The target is a DUF3551 domain-containing protein from Xanthobacteraceae.

Target sequence: MKRLFGLFVVLAALGGFSAQAQPLPEICAKKKSCFMTFDGPDRGFCQAYVEGKSCFMAFNDASDRGWCQHLREGKSCMMALDGDARRDCEAGRVPREHRRWMRLCSTW

Starting nanobody, numbered sequentially along the chain rather than by an antibody scheme: QLQLVESGGGLVQAGGSMRLSCAASRNVDLFVLGWHRQAPGKQRELVAKIVFRLPEYADSVKGRFTISRDNTKNTVYLQMNSLKVEDTAVYYCAARPISETPTYWGQGTQVTVSS

Co-folded model of the target and the binder:
């Protein structure tokens, strides 16, 4: 179970739900670590896009790792991805979770 | 401390093209990079920003301007095509860490588009 505020009522059993409440502000301010705040996929996204850890370190899932390598580490779509994901990458179609996390702490 | 140095501005005729560059004094891989502009008598406005490899543009420049970055050179670019007289402004390079820290600004470079 993730550390969710509001567990009293909402069973948000599955972590990661747009619960951008208190943990997200402290994550963007670097007052809490991604490792201590999240588990599962959200930890990887946080580590890659907020803390700048390597995509290899942040993701076990090959697709997420490939997207991270393309989006954050600058590898070409061909080098980072294959199959349908590569075609999406070449068309500029970025998965929603990667897009969301890339912009989570950037506010201009 | 981060220093930003713009180059590439100047005079150009309407319909022409110009490329602005902004070199950062250190690694900016985890920075949002962007370009703002301020025309005489107007407030500074965001023109384009790039978060990692995802660009965003003001509506007034979509399709005409392209922002890009080269992290190996700590540099952000603004390619401006199909320039209009209303694009005349001082263009400022900006960099902001992904976190909620202050934005760093360059000194600005004048772009003047003559008809």
């Amino acid at each position: 179970m993730k550390r969710l505020f509001g567990l009293f009522v909402v069973l948000a059993a599955l972590g990661g739900f747009s619960a951008q409440a208190q943990p997200l502000p402290e994550i963007c301010a670097k007052k809490k670590s991604c490792f201590m705040t999240f588990d599962g996929p959200d930890r990887g996204f946080c580590q890659a896009y907020v803390e700048g850890k390597s995509c290899f370190m942040a993701f076990n899932d090959a697709s997420d790792r490939g997207w991270c390598q393309h989006l954050r580490e600058g590898k070409s779509c061909m080098m980072a991805l294959d199959g349908d994901a590569r075609r999406d990458c070449e068309a500029g179609r970025v998965p929603r979770e990667h897009r969301r996390w890339m912009r989570l702490c950037s506010t201009w | 401390q981060l220093q930003l140095v713009e180059s590439g501005g100047g005079l150009v005729q309407a319909g022409g093209s110009m490329r602005l560059s902004c070199a950062a004094s250190r690694n900016v891989d985890l920075f949002v990079l962007g370009w703002h502009r301020q025309a005489p008598g107007k407030q500074r406005e965001l023109v384009a920003k790039i978060v990692f490899r995802l660009p965003e543009y003001a509506d007034s420049v979509k399709g005409r301007f392209t922002i890009s970055r080269d992290n190996t050179k700590n540099t952000v670019y603004l390619q401006m095509n199909s320039l209009k007289v209303e694009d005349t402004a001082v263009y400022y390079c900006a960099a902001r860490p992904i976190s909620e820290t202050p934005t760093y600004w360059g000194q600005g470079t004048q772009v003047t588009v003559s008809s």

All structures and binding effects described here are computed predictions, and none has been measured.

On a first assessment, A95I appears neutral for predicted binding. This CDR3 residue only grazes the target's terminal Trp108, whether it is alanine or isoleucine, so the added hydrophobic bulk finds no new partner. The starting design remains the parent sequence.

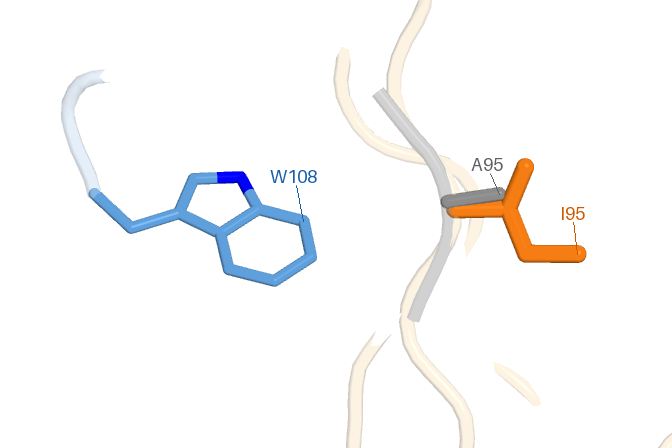
A95I beside target Trp108, with the old binder laid onto the new pose, the old side chain in gray, the new one in orange and the target residue in blue. Dashes in these pictures mark polar contacts in a single prediction; the description keeps to bonds found in a majority of the models.

If T103V were made, predicted binding would probably be unchanged. Valine keeps the contact of this CDR3 position with target Trp108 but lacks the hydroxyl that hydrogen-bonds to it, which suggests that the bond is dispensable. The mutation is not retained.

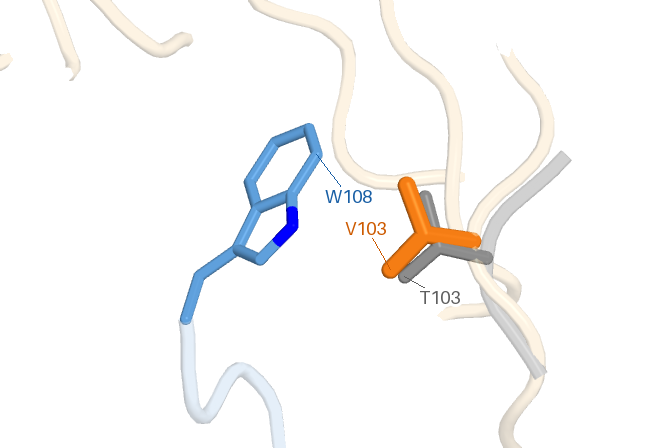
T103V beside target Trp108.

R53Y can be called a gain in predicted binding. In CDR2, the arginine hydrogen-bonds to the backbone of target His70 and Gly74. Tyrosine instead lies along target Leu71, Arg72, Glu73 and Gly74, and its main chain hydrogen-bonds to that of Leu71. A flat ring may cover this helix end better than a flexible, charged chain. This candidate becomes the parent sequence.

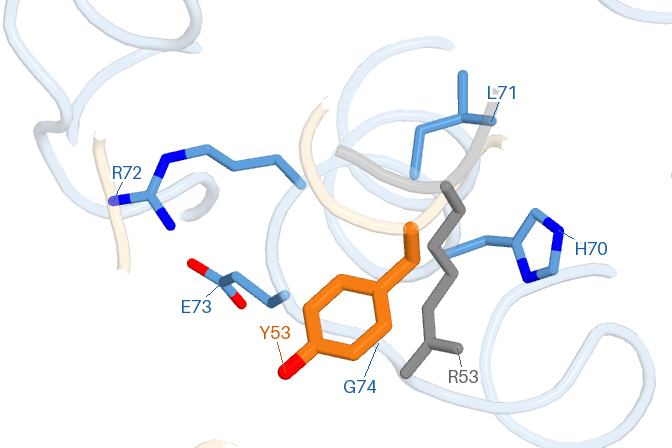
R53Y with target residues His70 through Gly74.

With F52M and A94Q, the candidate likely ranks below the parent sequence in predicted binding. Binder Met52 still meets target Tyr49, Arg72 and Met102, and binder Gln94 still meets target Trp108, but binder Thr103 no longer rests against that tryptophan. Either the missing aromatic ring or crowding by the larger, polar glutamine could be responsible. Both mutations are dropped.

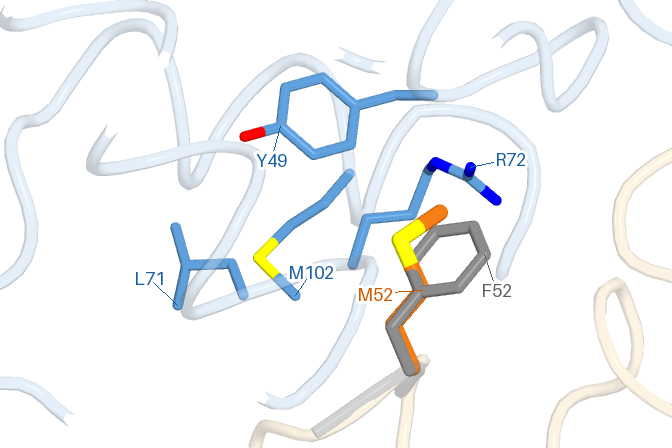
F52M among target Tyr49, Leu71, Arg72 and Met102.

Versus the parent sequence, the candidate with A95V and P97A is predicted to bind equally well. Binder position 95 stays at the fringe of target Trp108, while alanine at 97 gives up the proline's faint contact with target Cys105. Both CDR3 side chains appear peripheral, and the parent sequence stands.

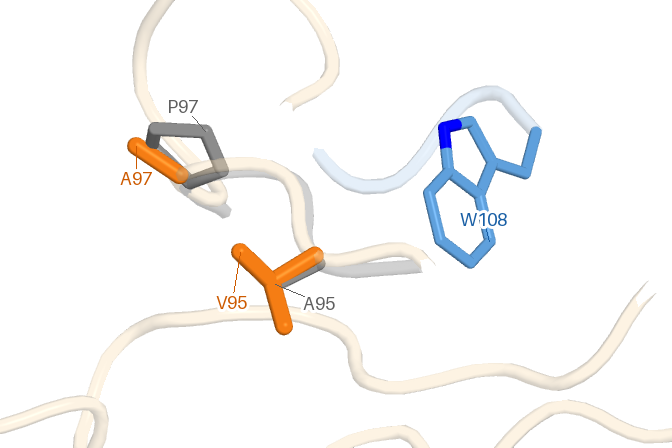
A95V and P97A, shown with target Trp108.

Upon introduction of Y53P and L54Q, the complex is predicted to form far less readily. In the parent sequence, Tyr53 covers target Leu71 through Gly74 and Leu54 rests on target Met102. The candidate cannot be placed reliably on the target, so its contacts are unknown. Proline removes the aromatic ring and restricts the backbone, and glutamine makes a hydrophobic position polar, but their effects cannot be separated. Neither is kept.

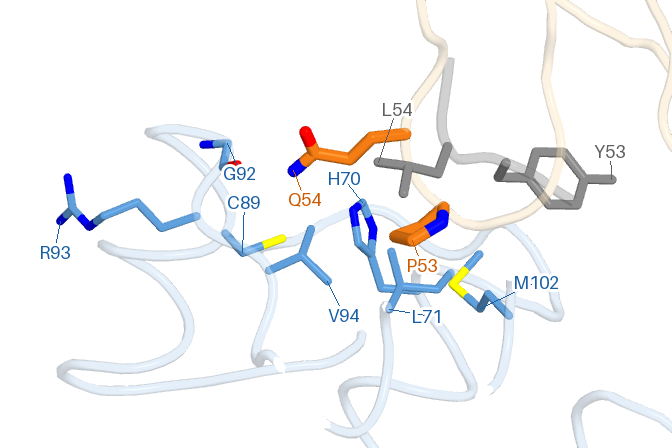
Y53P and L54Q laid onto the earlier design's pose, near target His70, Leu71, Val94 and Met102.

Taken together, G34K and R96E seem to weaken predicted binding. Binder Arg96 hydrogen-bonds to target Cys105 and Thr107 and lies against Trp108, whereas Glu96 and Lys34 only skim this tail. Binder Val32, Ala94 and Thr103 also lose their hold on Trp108. Lysine may crowd the tryptophan's site, and glutamate may be repelled by the target's terminal carboxylate. The pair is discarded.

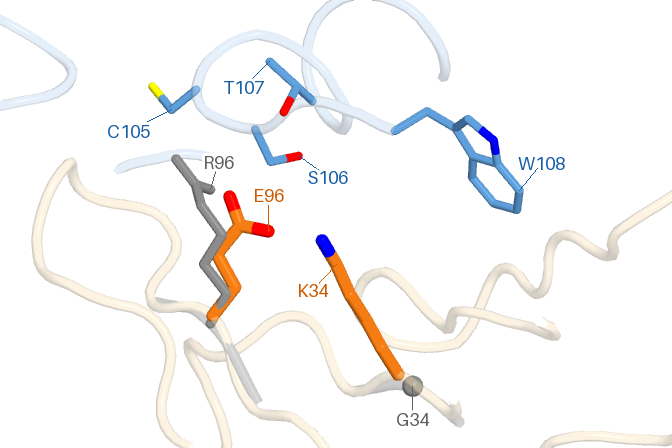
G34K and R96E with target Cys105 through Trp108.

If L54N were made, modelled binding would probably be compromised. The asparagine keeps contact with target Met102 and adds a hydrogen bond to the backbone of target Leu71, but binder Tyr53 loses both its main-chain bond and its close contact with Leu71. The new bond thus seems to come at the expense of a better arrangement next door, and Leu54 stays.

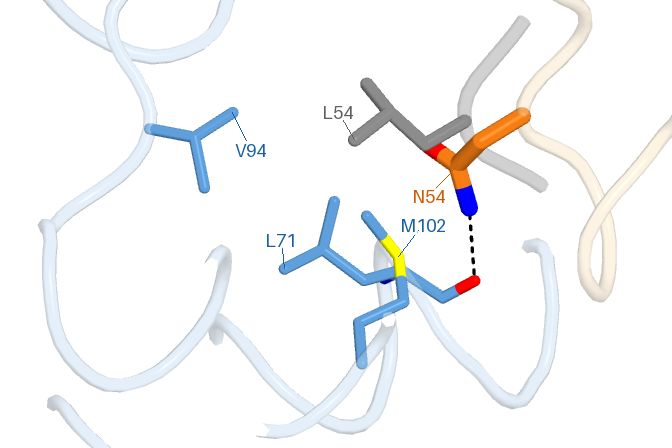
L54N near target Leu71, Val94 and Met102.

Y53N counts as a loss for predicted binding. Asparagine preserves the main-chain hydrogen bond to target Leu71 and adds one from its side chain, yet it no longer covers Leu71 through Gly74. Hydrogen bonding apparently cannot replace the surface that the ring buries, and the tyrosine is kept.

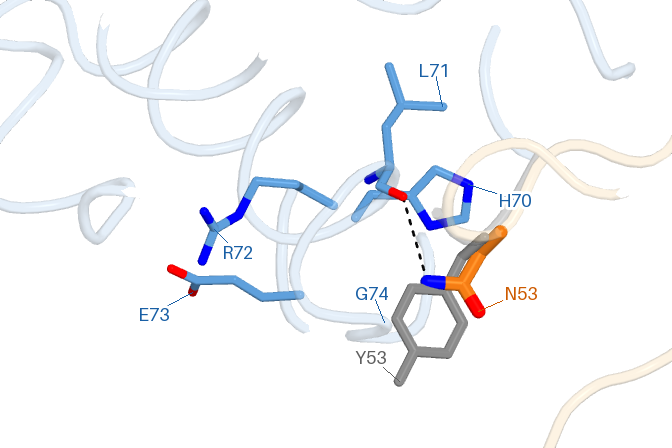
Y53N alongside target His70 through Gly74.

With Y53K, the candidate is expected to rank far below the parent sequence as a binder. Lysine makes only glancing contact with target His70, Leu71 and Met102, losing both the ring's coverage and the main-chain bond. A new hydrogen bond from binder Lys49 to the backbone of target Ser106 evidently does not compensate, and the mutation is dropped.

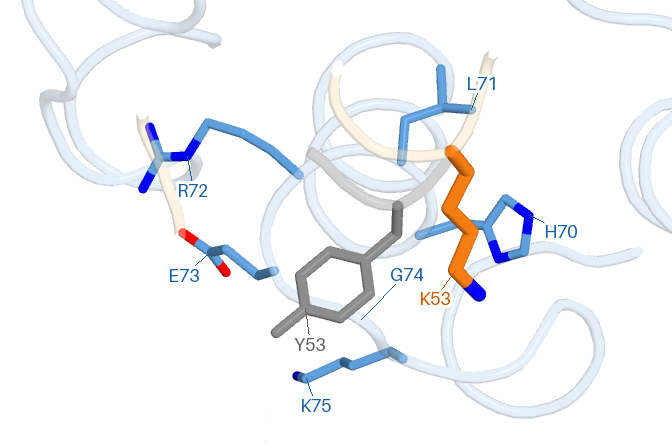
Y53K with target His70 through Lys75.

Versus the parent sequence, the combination of Y53R and S99N is predicted to bind far worse. The restored arginine keeps the main-chain bond and contacts target Leu71 and Gly74, but leaves Arg72 and Glu73 uncovered. In CDR3, Asn99 only brushes target Cys28 and Cys105, as serine does. Losing the tyrosine probably contributes, although the contacts do not fully explain the size of the drop. Neither mutation is retained.

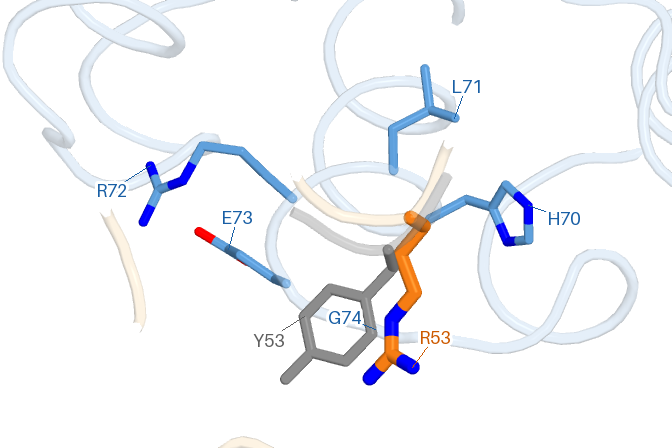
Y53R beside target His70 through Gly74.

Upon the mutation V32Y, the modelled complex forms about as readily as before. This CDR1 position keeps its contacts with target Ser106 and Trp108 and now reaches Cys105, while binder Glu100 meets target Ala29. There seems to be room for a ring, but the extra contacts bring no clear benefit, so Val32 stays.

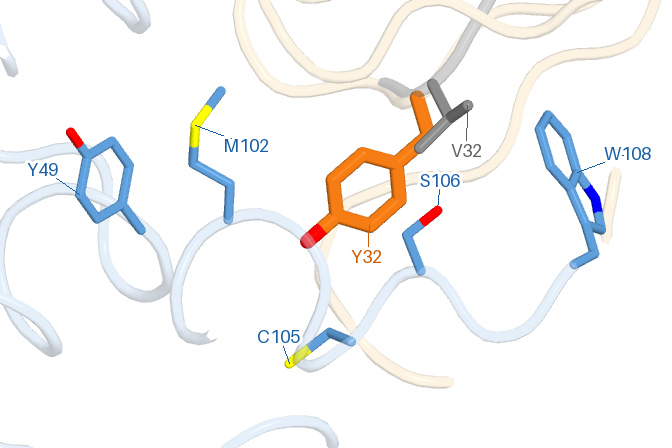
V32Y among target Tyr49, Met102, Cys105, Ser106 and Trp108.

Together, L30M and T103M seem to help predicted binding. Binder Met30 sits against target Gly52, as leucine does, and binder Met103 stays against target Trp108. Framework His36 gains contact with that tryptophan, while binder Arg96 loses it along with one hydrogen bond to target Thr107. Flexible methionines may fit these surfaces more closely, though neither can be credited alone. Both enter the parent sequence.

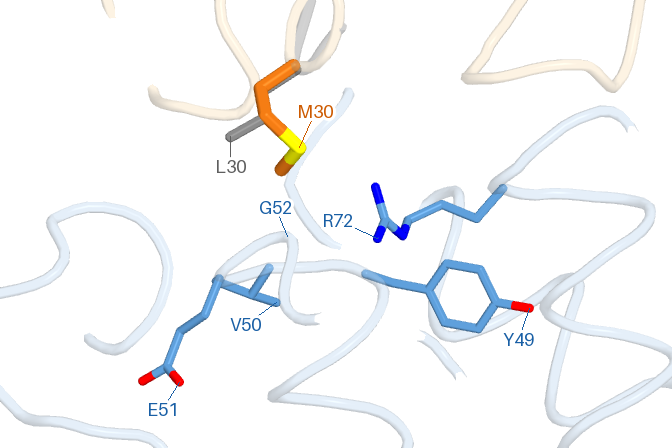
L30M with target Tyr49 through Gly52 and Arg72.

If L33F and R96K were made, computed binding would probably be unaffected. Binder position 33 remains marginal to target Trp108. Lysine at 96 preserves the positive charge and bonds to the backbone of target Cys105 in place of Thr107, which suggests that either basic residue can hold the tail. The parent sequence is unchanged.

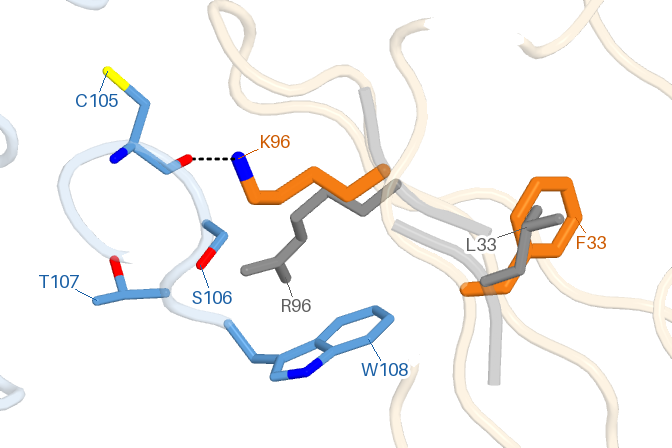
L33F and R96K beside target Cys105 through Trp108.

The pair A95M and S99T rates as an improvement in predicted binding. Binder Met95 has no lasting contact with the target, whereas Thr99 settles against target Lys30 in place of serine's faint contacts with Cys28 and Cys105. Binder Ile98 also gains contact with target Val50. The contacts point to the branched threonine, but an indirect effect of methionine on the shape of CDR3 is possible. Both are carried forward.

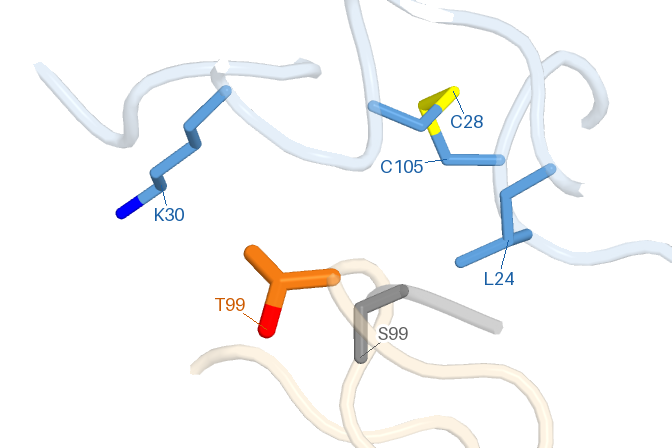
S99T near target Leu24, Cys28, Lys30 and Cys105.

With Y53R and M103T, the candidate likely falls below the parent sequence in predicted affinity. Binder Arg53 again bonds to the backbone of target His70 and Gly74 but covers less of the helix end, and binder Thr103 trades close packing against target Trp108 for a hydrogen bond. Broad surface contact seems to be worth more here than these polar bonds, and neither reversion is adopted.

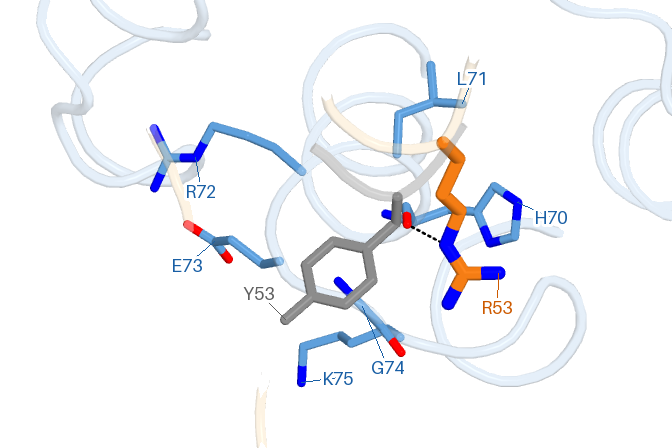
Y53R alongside target His70 through Lys75.

G34I seems to hurt predicted binding. The CDR1 glycine lies at the edge of target Trp108, and isoleucine makes no stable target contact in its place. Binder Val32 and Met103 both lose the tryptophan, and binder Arg96 loses its bond to the backbone of target Thr107. Glycine probably leaves space that the tail needs, and it is retained.

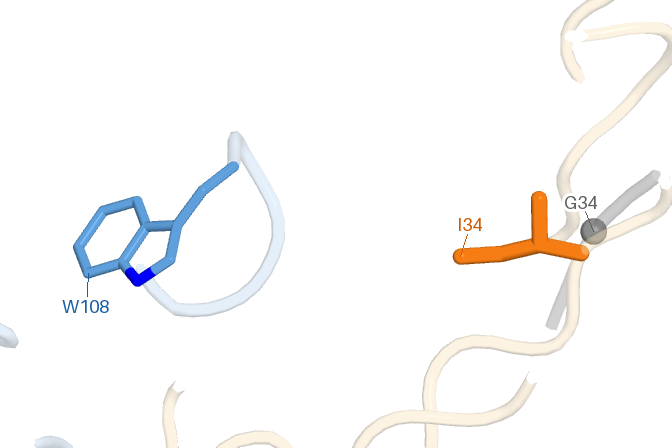
G34I, shown with target Trp108.

Versus the parent sequence, T99M is predicted to bind far worse. The side chain exchanges its contact with target Lys30 for one with target Val50. A long chain may unsettle a part of CDR3 that suits compact threonine, although this exchange alone does not explain so large an effect. Thr99 stays.

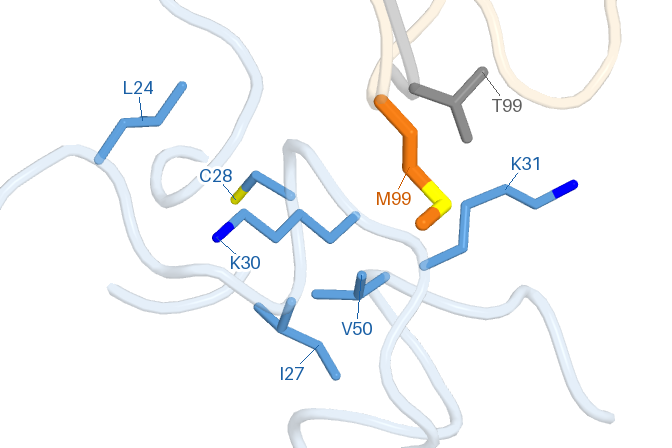
T99M among target Leu24, Ile27, Cys28, Lys30, Lys31 and Val50.

Upon introduction of Y53M and L54Y, the complex is expected to form far less readily. Binder Met53 keeps the main-chain bond to target Leu71 but no longer covers Arg72 or Glu73. Binder Tyr54 reaches target Val94 as well as Met102, while binder Val51 loses contact with Met102. The missing ring at 53, the added bulk at 54 or both may be responsible, and the pair is rejected.

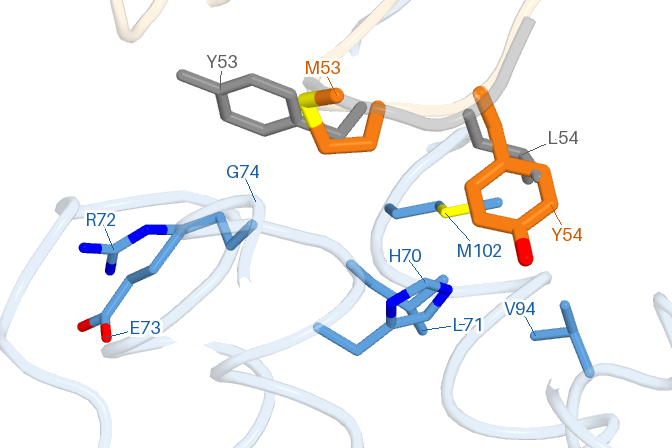
Y53M and L54Y with target His70 through Gly74, Val94 and Met102.

The best design carries L30M, R53Y, A95M, S99T and T103M. It is predicted to bind far better than the starting nanobody, and its interface is modelled with confidence.

Final sequence: QLQLVESGGGLVQAGGSMRLSCAASRNVDMFVLGWHRQAPGKQRELVAKIVFYLPEYADSVKGRFTISRDNTKNTVYLQMNSLKVEDTAVYYCAMRPITETPMYWGQGTQVTVSS

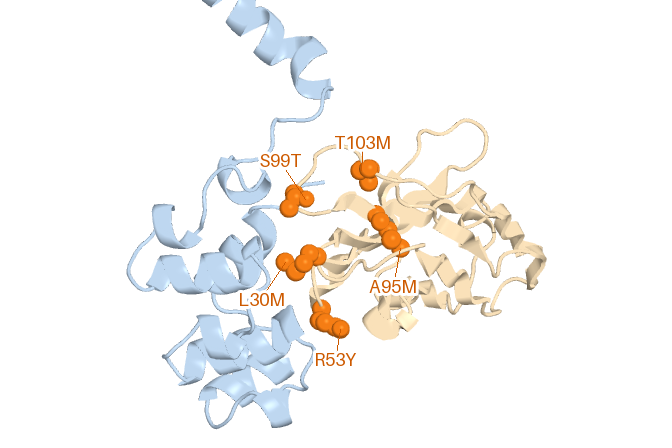
The whole final complex, with the target in pale blue, the binder in pale orange and the side chains that differ from the start as orange spheres.

The predictions favor a binder that holds two main parts of this target: the helix end at Leu71 through Gly74 and the tail ending in Trp108. At the first, binder position 53 does best with tyrosine, which combines a broad ring with a main-chain hydrogen bond. Arginine, asparagine and lysine each fare worse, as do the pairs containing proline or methionine. Beside it, the favored design keeps hydrophobic Val51, Phe52 and Leu54 around target Met102, and Glu56 in a salt bridge with target Arg103.

At the tail, the predictions favor surrounding target Trp108 with binder Val32, Lys49, Ala94 and Met103, with Gly34 leaving room and a basic residue at 96 bonding to the target backbone. Elsewhere, they favor compact Thr99 against target Lys30, and the best design places Met30 against target Gly52. Binder positions 33, 95 and 97 appear tolerant of the changes tried. The changes to avoid are bulk at 34, methionine at 99, a polar residue at 54, possibly an acid at 96, and new hydrogen bonds that cost close surface contact.